Nanobody designs against ladybird odorant binding protein 19

A methionine on one of the target's helices marked this site, with binder side chains gathered around it and acidic patches farther out. The target was odorant binding protein 19 from Harmonia axyridis, and the binder was a nanobody. Every structure and binding effect described here came from computation, not experiment.

Target sequence: MKIVLVILLVASVWTGSKGYTSDEWKDFMRNLEAECQKETGVEYAKVLKAKEDESIDKSDKLLLKFVYCVSKTAGFVDDETNLNRDTMKMHLQNFGVSDDDLTKSFQVCSKKTETDIQIQVALFYECFHRYLPLKMKNN

Starting nanobody: QVQLVESGGALVQPGGSLRLSCAASGFTVRDLLKRWYRQAPGKEREWVAGMLPKTSLPSYEDSVKGRFTISRDDARNTVYLQMNSLKPEDTAVYYCNVWYRRDYWGQGTQVTVSS

This is the structural model for those sequences.
């Protein structure tokens, strides 16, 4: 039931394409998260809690490293916290997010307010996750 | 060691078709985020199409959706861009790109659509 919130980051996909399956994207992200969990040593329970809360505990250093690892490996950010709109579009198109919605989310969520890279990436994650779910929930 | 080599760019009439190829060495393209970009004279490079790692999930810029198709051949370690219904606005240098914690770029191949 609360798993719907994870779907909002991954968005509902409607293209009619046979290559668009939520299972295929879920498997990709699951493997990516497993790789990052192994790399950082974060406890899986902390990751699940963050997904349920739609919030990243900024005092949890391993969780911050995990979110950063996932964001970089997926191609959402570079080493300087620059967001990659093209890559975000690629991920979100598989879930029916329009170009207009992506553009609006960038206008709201792309401002840098922190000098700590891992904190800034966590703020990006929280903003995009919350903003996009609101649009999807009302459908 | 890592190389991406594009080919297939040509001069073609409006309404024509081309298939671009991007042959890769030094890594397995199936496992990487793979993209096509293009850059027209005097313009910034723009994203055209992409495919998520280890999947068949394609994505397209709106102006090419329905006309262009990204695909891959894992046995040849090659990414393709099939371009149909070409328009003069599609004239550009086309670049292959893969992402693994940083960008890796090919040299580009010229596509010219002109009557």
């Amino acid at each position: 039931m609360k798993i719907v919130l994870v779907i909002l980051l991954v968005a509902s996909v409607w293209t009619g394409s046979k290559g668009y399956t939520s299972d295929e994207w879920k498997d990709f992200m699951r493997n990516l998260e497993a790789e990052c969990q192994k790399e950082t040593g974060v406890e899986y329970a902390k990751v699940l809690k963050a997904k349920e809360d739609e919030s990243i505990d900024k005092s949890d250093k391993l969780l911050l490293k995990f979110v950063y690892c996932v964001s970089k490996t997926a191609g959402f950010v570079d080493d300087e916290t620059n967001l990659n709109r093209d890559t975000m579009k690629m991920h979100l198109q598989n879930f029916g997010v329009s170009d207009d919605d992506l553009t609006k989310s960038f206008q709201v969520c792309s401002k840098k307010t922190e000098t700590d890279i891992q904190i800034q990436v966590a703020l990006f994650y929280e903003c995009f996750h919350r903003y996009l779910p609101l649009k999807m929930k009302n459908n | 060691q890592v190389q991406l080599v594009e080919s297939g760019g040509a001069l073609v009439q409006p309404g024509g078709s081309l298939r671009l190829s991007c042959a890769a060495s030094g890594f397995t393209v199936r496992d990487l985020l793979k993209r096509w970009y293009r850059q027209a004279p005097g313009k910034e490079r723009e994203w055209v199409a992409g495919m998520l790692p280890k999947t068949s999930l394609p994505s397209y810029e709106d102006s090419v959706k329905g006309r262009f198709t990204i695909s891959r051949d894992d046995a040849r370690n090659t990414v393709y861009l099939q371009m149909n219904s070409l328009k003069p606005e599609d004239t550009a240098v086309y670049y292959c790109n893969v992402w693994y914690r940083r960008d890796y770029w090919g040299q580009g191949t010229q596509v010219t659509v002109s009557s």

Positions are numbered sequentially along each chain, not by an antibody scheme. Each swap was made in the nanobody, on the best design so far, and judged against it.

Swapping G to Y at position 50, in CDR2, was predicted to weaken binding greatly. The glycine had only grazed the target's M90, and with tyrosine no reliable complex emerged. There was probably too little room for a ring. The swap was dropped.

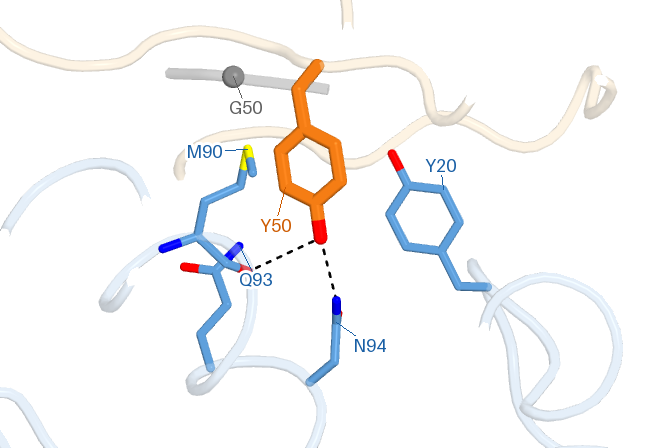
G to Y at position 50 near the target's Y20, M90, Q93 and N94, with the old side chain gray, the new one orange and target residues blue. These views use one predicted model apiece and draw its polar contacts as dashes; the text goes by what most predictions agree on, which may be fewer bonds.

With W to Y at position 99, in CDR3, predicted affinity was higher. Tyrosine kept tryptophan's hydrogen bond to the target's K72 backbone and its packing on G75, but gave up the contact with D78. The binder's Y100 also gained a hydrogen bond, and its R101 a salt bridge, to the target's E35. The smaller ring may have let the loop settle closer to that acid. This became the best design so far.

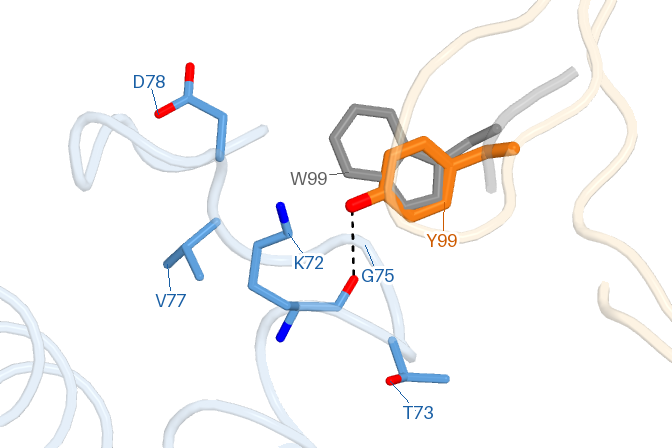
W to Y at position 99, with the target's K72, T73, G75, V77 and D78.

R to Y at position 101, also in CDR3, was strongly disfavored by the calculation. Arginine had formed salt bridges with the target's E35 and E39 and hydrogen bonds with K72 and T73. The tyrosine design had no dependable pose, perhaps because a rigid ring did not fit where a flexible chain had. Arginine stayed.

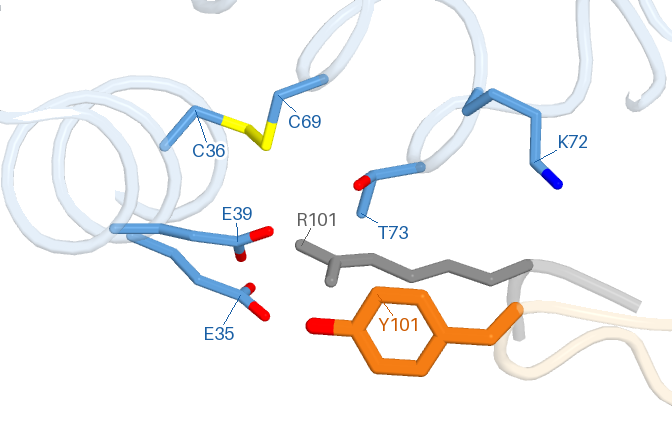
R to Y at position 101, laid onto the earlier design's pose, near the target's E35, E39, K72 and T73.

Changing P to G at position 53 was predicted to diminish binding sharply. This CDR2 proline had rested against the target's F28, and the glycine design could not be placed with confidence. Glycine removes nonpolar surface and loosens the backbone, and either could have mattered. Proline was retained.

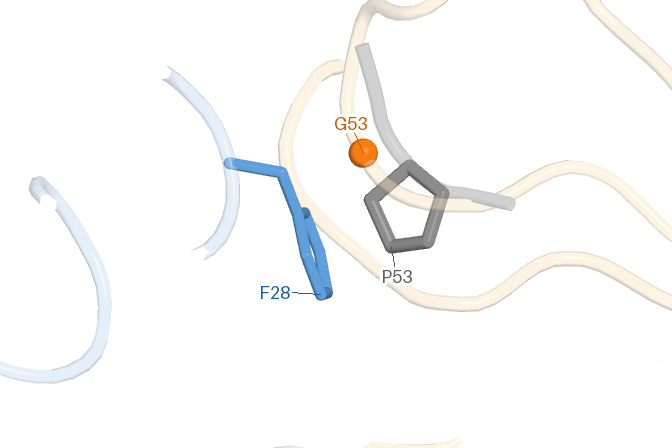
P to G at position 53, beside the target's F28.

The design with Y to G at position 100 was predicted to bind far more weakly, and was set aside. The tyrosine had hydrogen bonded to the target's E35, and without it no convincing pose was found. Its ring may also have helped hold CDR3 in shape.

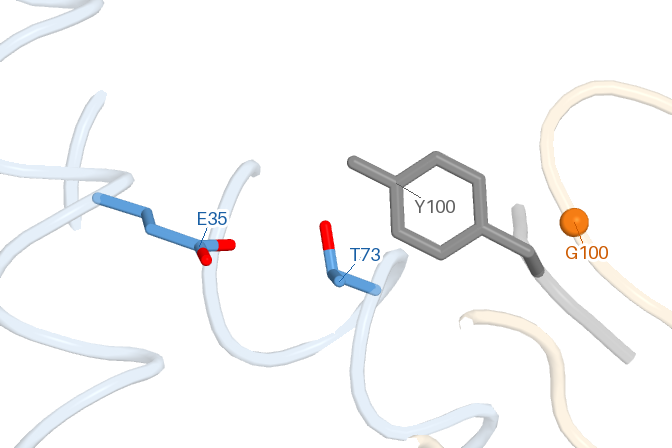
Y to G at position 100, with the target's E35 and T73.

For T to N at position 55, in CDR2, predicted affinity was lower. Both residues lay against the target's E24, but the binder lost the hydrogen bonds from its S56 to E24 and from its Y60 backbone to the target's Q93. Branched threonine may have positioned the loop better, and it was kept.

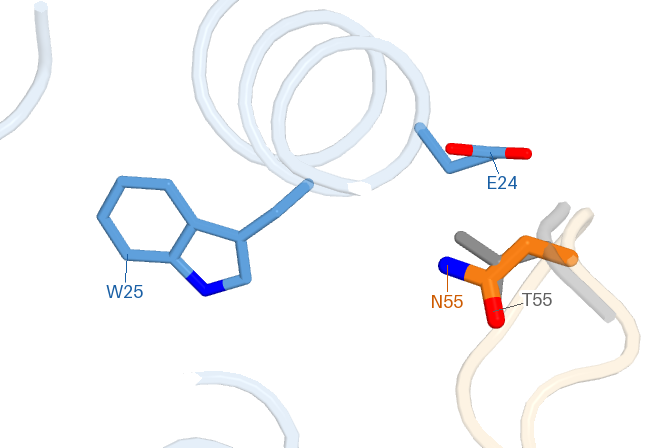
T to N at position 55, near the target's E24 and W25.

L to I at position 33, in CDR1, was predicted to strengthen binding. Leucine had by then been only brushing the target's A74, G75, T87 and M90, whereas isoleucine sat firmly against M90. That nonpolar fit apparently outweighed the loss of a hydrogen bond between the binder's Y37 and the target's D86. The swap was carried forward.

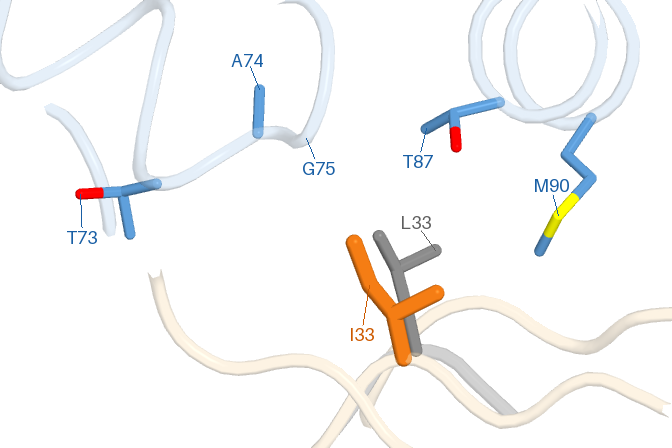
L to I at position 33, among the target's T73, A74, G75, T87 and M90.

The calculation heavily disfavored L to S at position 52, in CDR2. Leucine had spanned the target's F28, M90 and H91, while serine offered just a hydrogen bond to H91. The binder's I33 and S59 picked up packing, but its S56 lost a hydrogen bond to the target's E24. A small polar group seemed a poor cover for this largely nonpolar patch, and leucine remained.

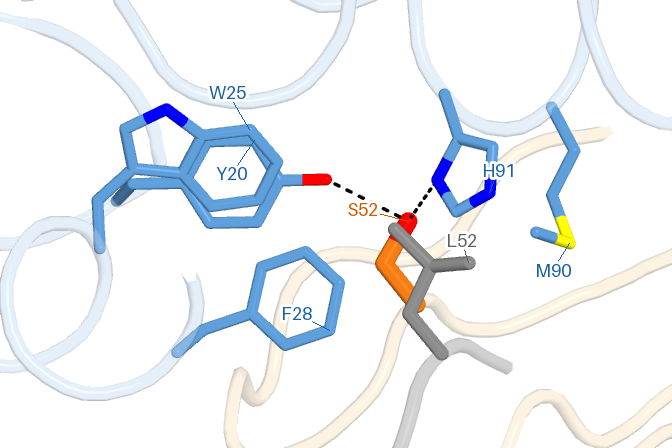
L to S at position 52, facing the target's F28, M90 and H91.

Swapping R to E at position 101 left predicted affinity about the same. Glutamate, which the target's E35 and E39 would be expected to repel, made no lasting contact, and the pose shifted. The binder's Y37 regained the target's D86 and its L52 reached Y20, while its S56 and D62 lost their bonds to the target's E24 and K89. The tie thus reflected a different arrangement, and the swap was not kept.

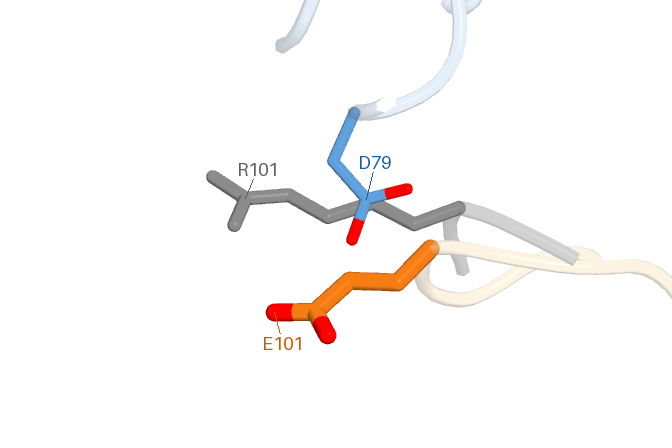
R to E at position 101, with the old binder laid onto the new pose and the target's D79 drawn.

P to S at position 58 made little difference to predicted binding. Either residue at this CDR2 position only skimmed the target's Q93 and N94. The binder's L57 gained packing on the target's W25, to no evident benefit, so proline stayed.

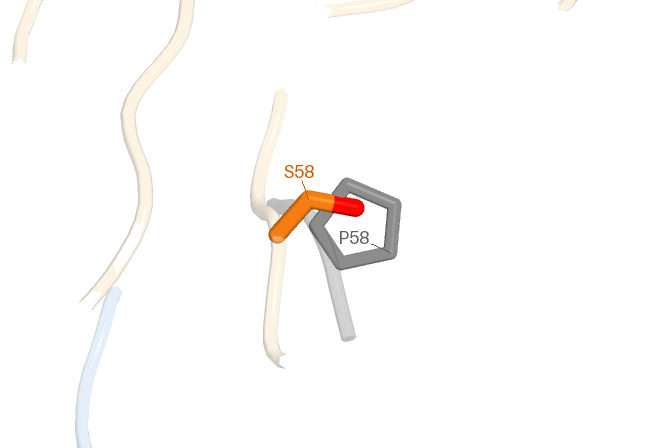
P to S at position 58, with no target residue close enough to be drawn.

With L to M at position 32, in CDR1, the nanobody was predicted to bind more tightly. Neither residue touched the target consistently, so the contacts did not explain the gain. The methionine design became the best design so far.

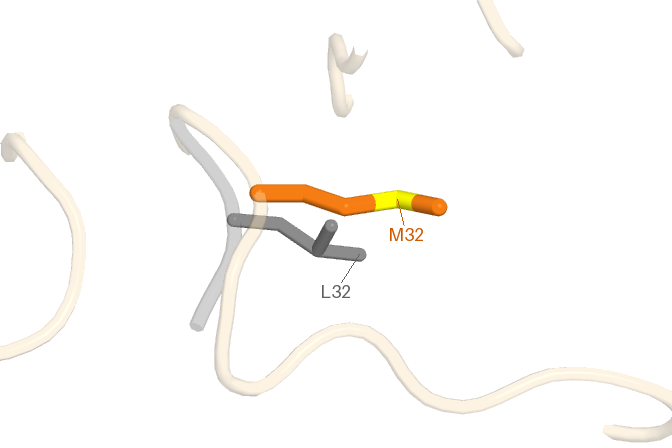
L to M at position 32, with no target residue near enough to show.

The calculation was roughly indifferent to R to G at position 101. The salt bridges disappeared, but glycine's backbone hydrogen bonded to the target's K72 and T73. The binder's K54, L57 and Y100 gained packing on the target's E24, Q93 and F28, respectively, while its W47 lost K89 and its S56 lost E24. These changes may have balanced out, suggesting that arginine's charge was replaceable. The swap was not adopted.

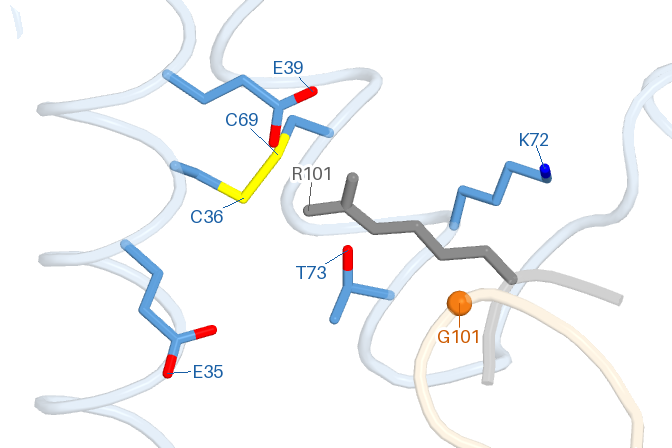
R to G at position 101, near the target's E35, E39, K72 and T73.

I to V at position 33 was predicted to weaken binding. Valine still met the target's M90, and the binder's T55 and L57 added contacts with the target's W25 and Q93. Being a carbon shorter, valine probably filled the space less well. Since leucine had also trailed isoleucine, both size and branching seemed to count, and isoleucine stayed.

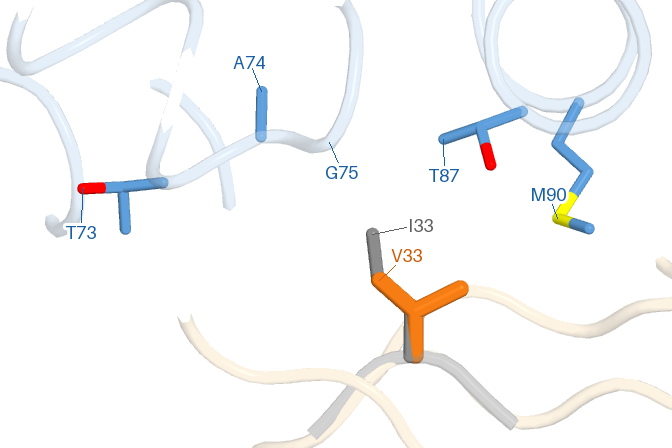
I to V at position 33, among the target's T73, A74, G75, T87 and M90.

Predicted affinity hardly moved with P to T at position 58, and the swap was left behind. Threonine stayed at the fringe of the target's Q93 and N94. The binder's L57 and S59 gained packing on the target's E24 and Q93, while its R35 lost packing on M90. As with serine, the side chain here seemed to contribute little.

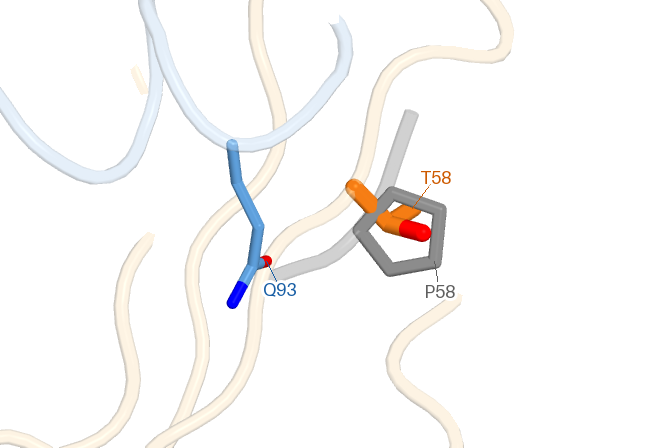
P to T at position 58, beside the target's Q93.

R to S at position 101 was predicted to diminish binding. Like glycine, serine kept backbone hydrogen bonds to the target's K72 and T73 but made no salt bridges. The binder's Y100 gained packing on the target's F28 and E35, and its S56 lost its bonds to E24. The contacts did not make clear why serine fared worse than glycine. It was discarded.

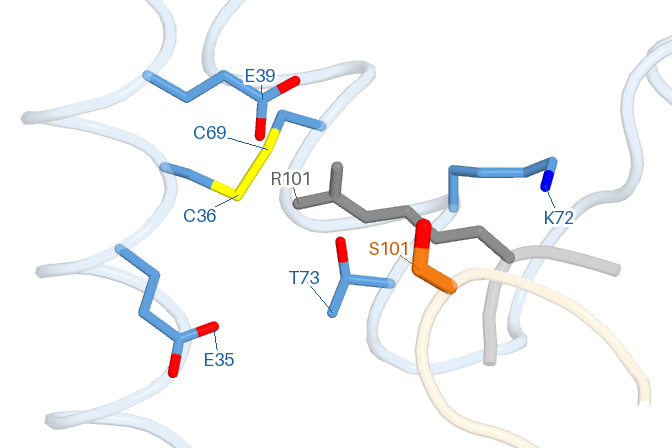
R to S at position 101, with the target's E35, E39, K72 and T73.

Replacing L with N, the swap L to N at position 52, gave lower predicted affinity. Asparagine still lay on the target's F28 but no longer on M90 or H91, and new packing by the binder's K54, S59 and Y100 did not compensate. Together with serine, this pointed to a need for nonpolar bulk, so leucine was kept.

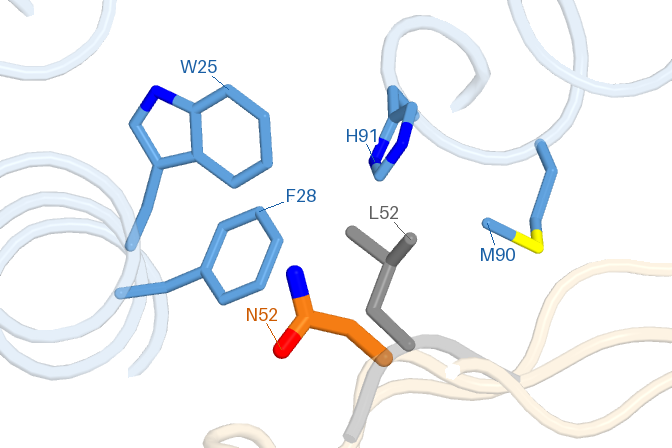
L to N at position 52, facing the target's W25, F28, M90 and H91.

R to H at position 101 was strongly disfavored by the calculation and was not kept. Histidine retained the backbone hydrogen bond to the target's K72 and leaned on T73, but the salt bridges vanished, as did the packing of the binder's Y100 on T73. Lost charge alone was an unlikely cause, given the glycine result. As with tyrosine, a ring may have fitted badly.

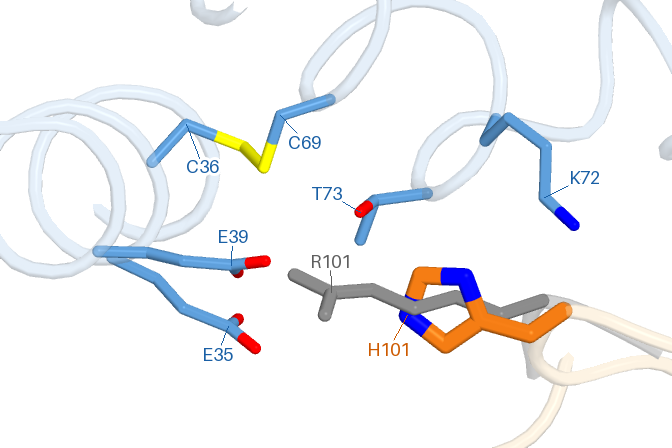
R to H at position 101, near the target's E35, E39, K72 and T73.

The best design overall combined W to Y at position 99, L to I at position 33 and L to M at position 32. It was predicted to bind far more tightly than the starting nanobody, with a confidently modelled interface.

Final nanobody: QVQLVESGGALVQPGGSLRLSCAASGFTVRDMIKRWYRQAPGKEREWVAGMLPKTSLPSYEDSVKGRFTISRDDARNTVYLQMNSLKPEDTAVYYCNVYYRRDYWGQGTQVTVSS

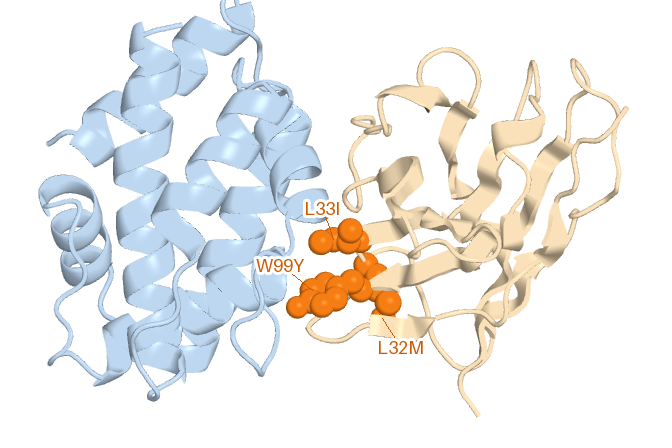
The whole final complex, with the target pale blue, the binder pale orange and the side chains that differ from the start as orange spheres.

On this target, the predictions favored close nonpolar packing around M90 and F28, supplied by isoleucine at binder position 33, leucine at 52 and proline at 53, with glycine at 50 probably leaving room. The binder's R35 and W47 also lay on M90, though neither was varied. Threonine was preferred to asparagine at binder position 55, beside the target's E24, and methionine to leucine at 32, for no visible reason. Position 58 tolerated both small residues tried.

In CDR3, the predictions favored tyrosines at 99 and 100, hydrogen bonding to the target's backbone at K72 and V77 and to E35, respectively. Arginine at 101 paired with the target's E35 and E39 and was never bettered, although glycine and glutamate roughly matched it. They argued against a ring or serine at 101, a bulky residue at 50, polar residues at 52, a shorter side chain at 33, and glycine at 53 or 100.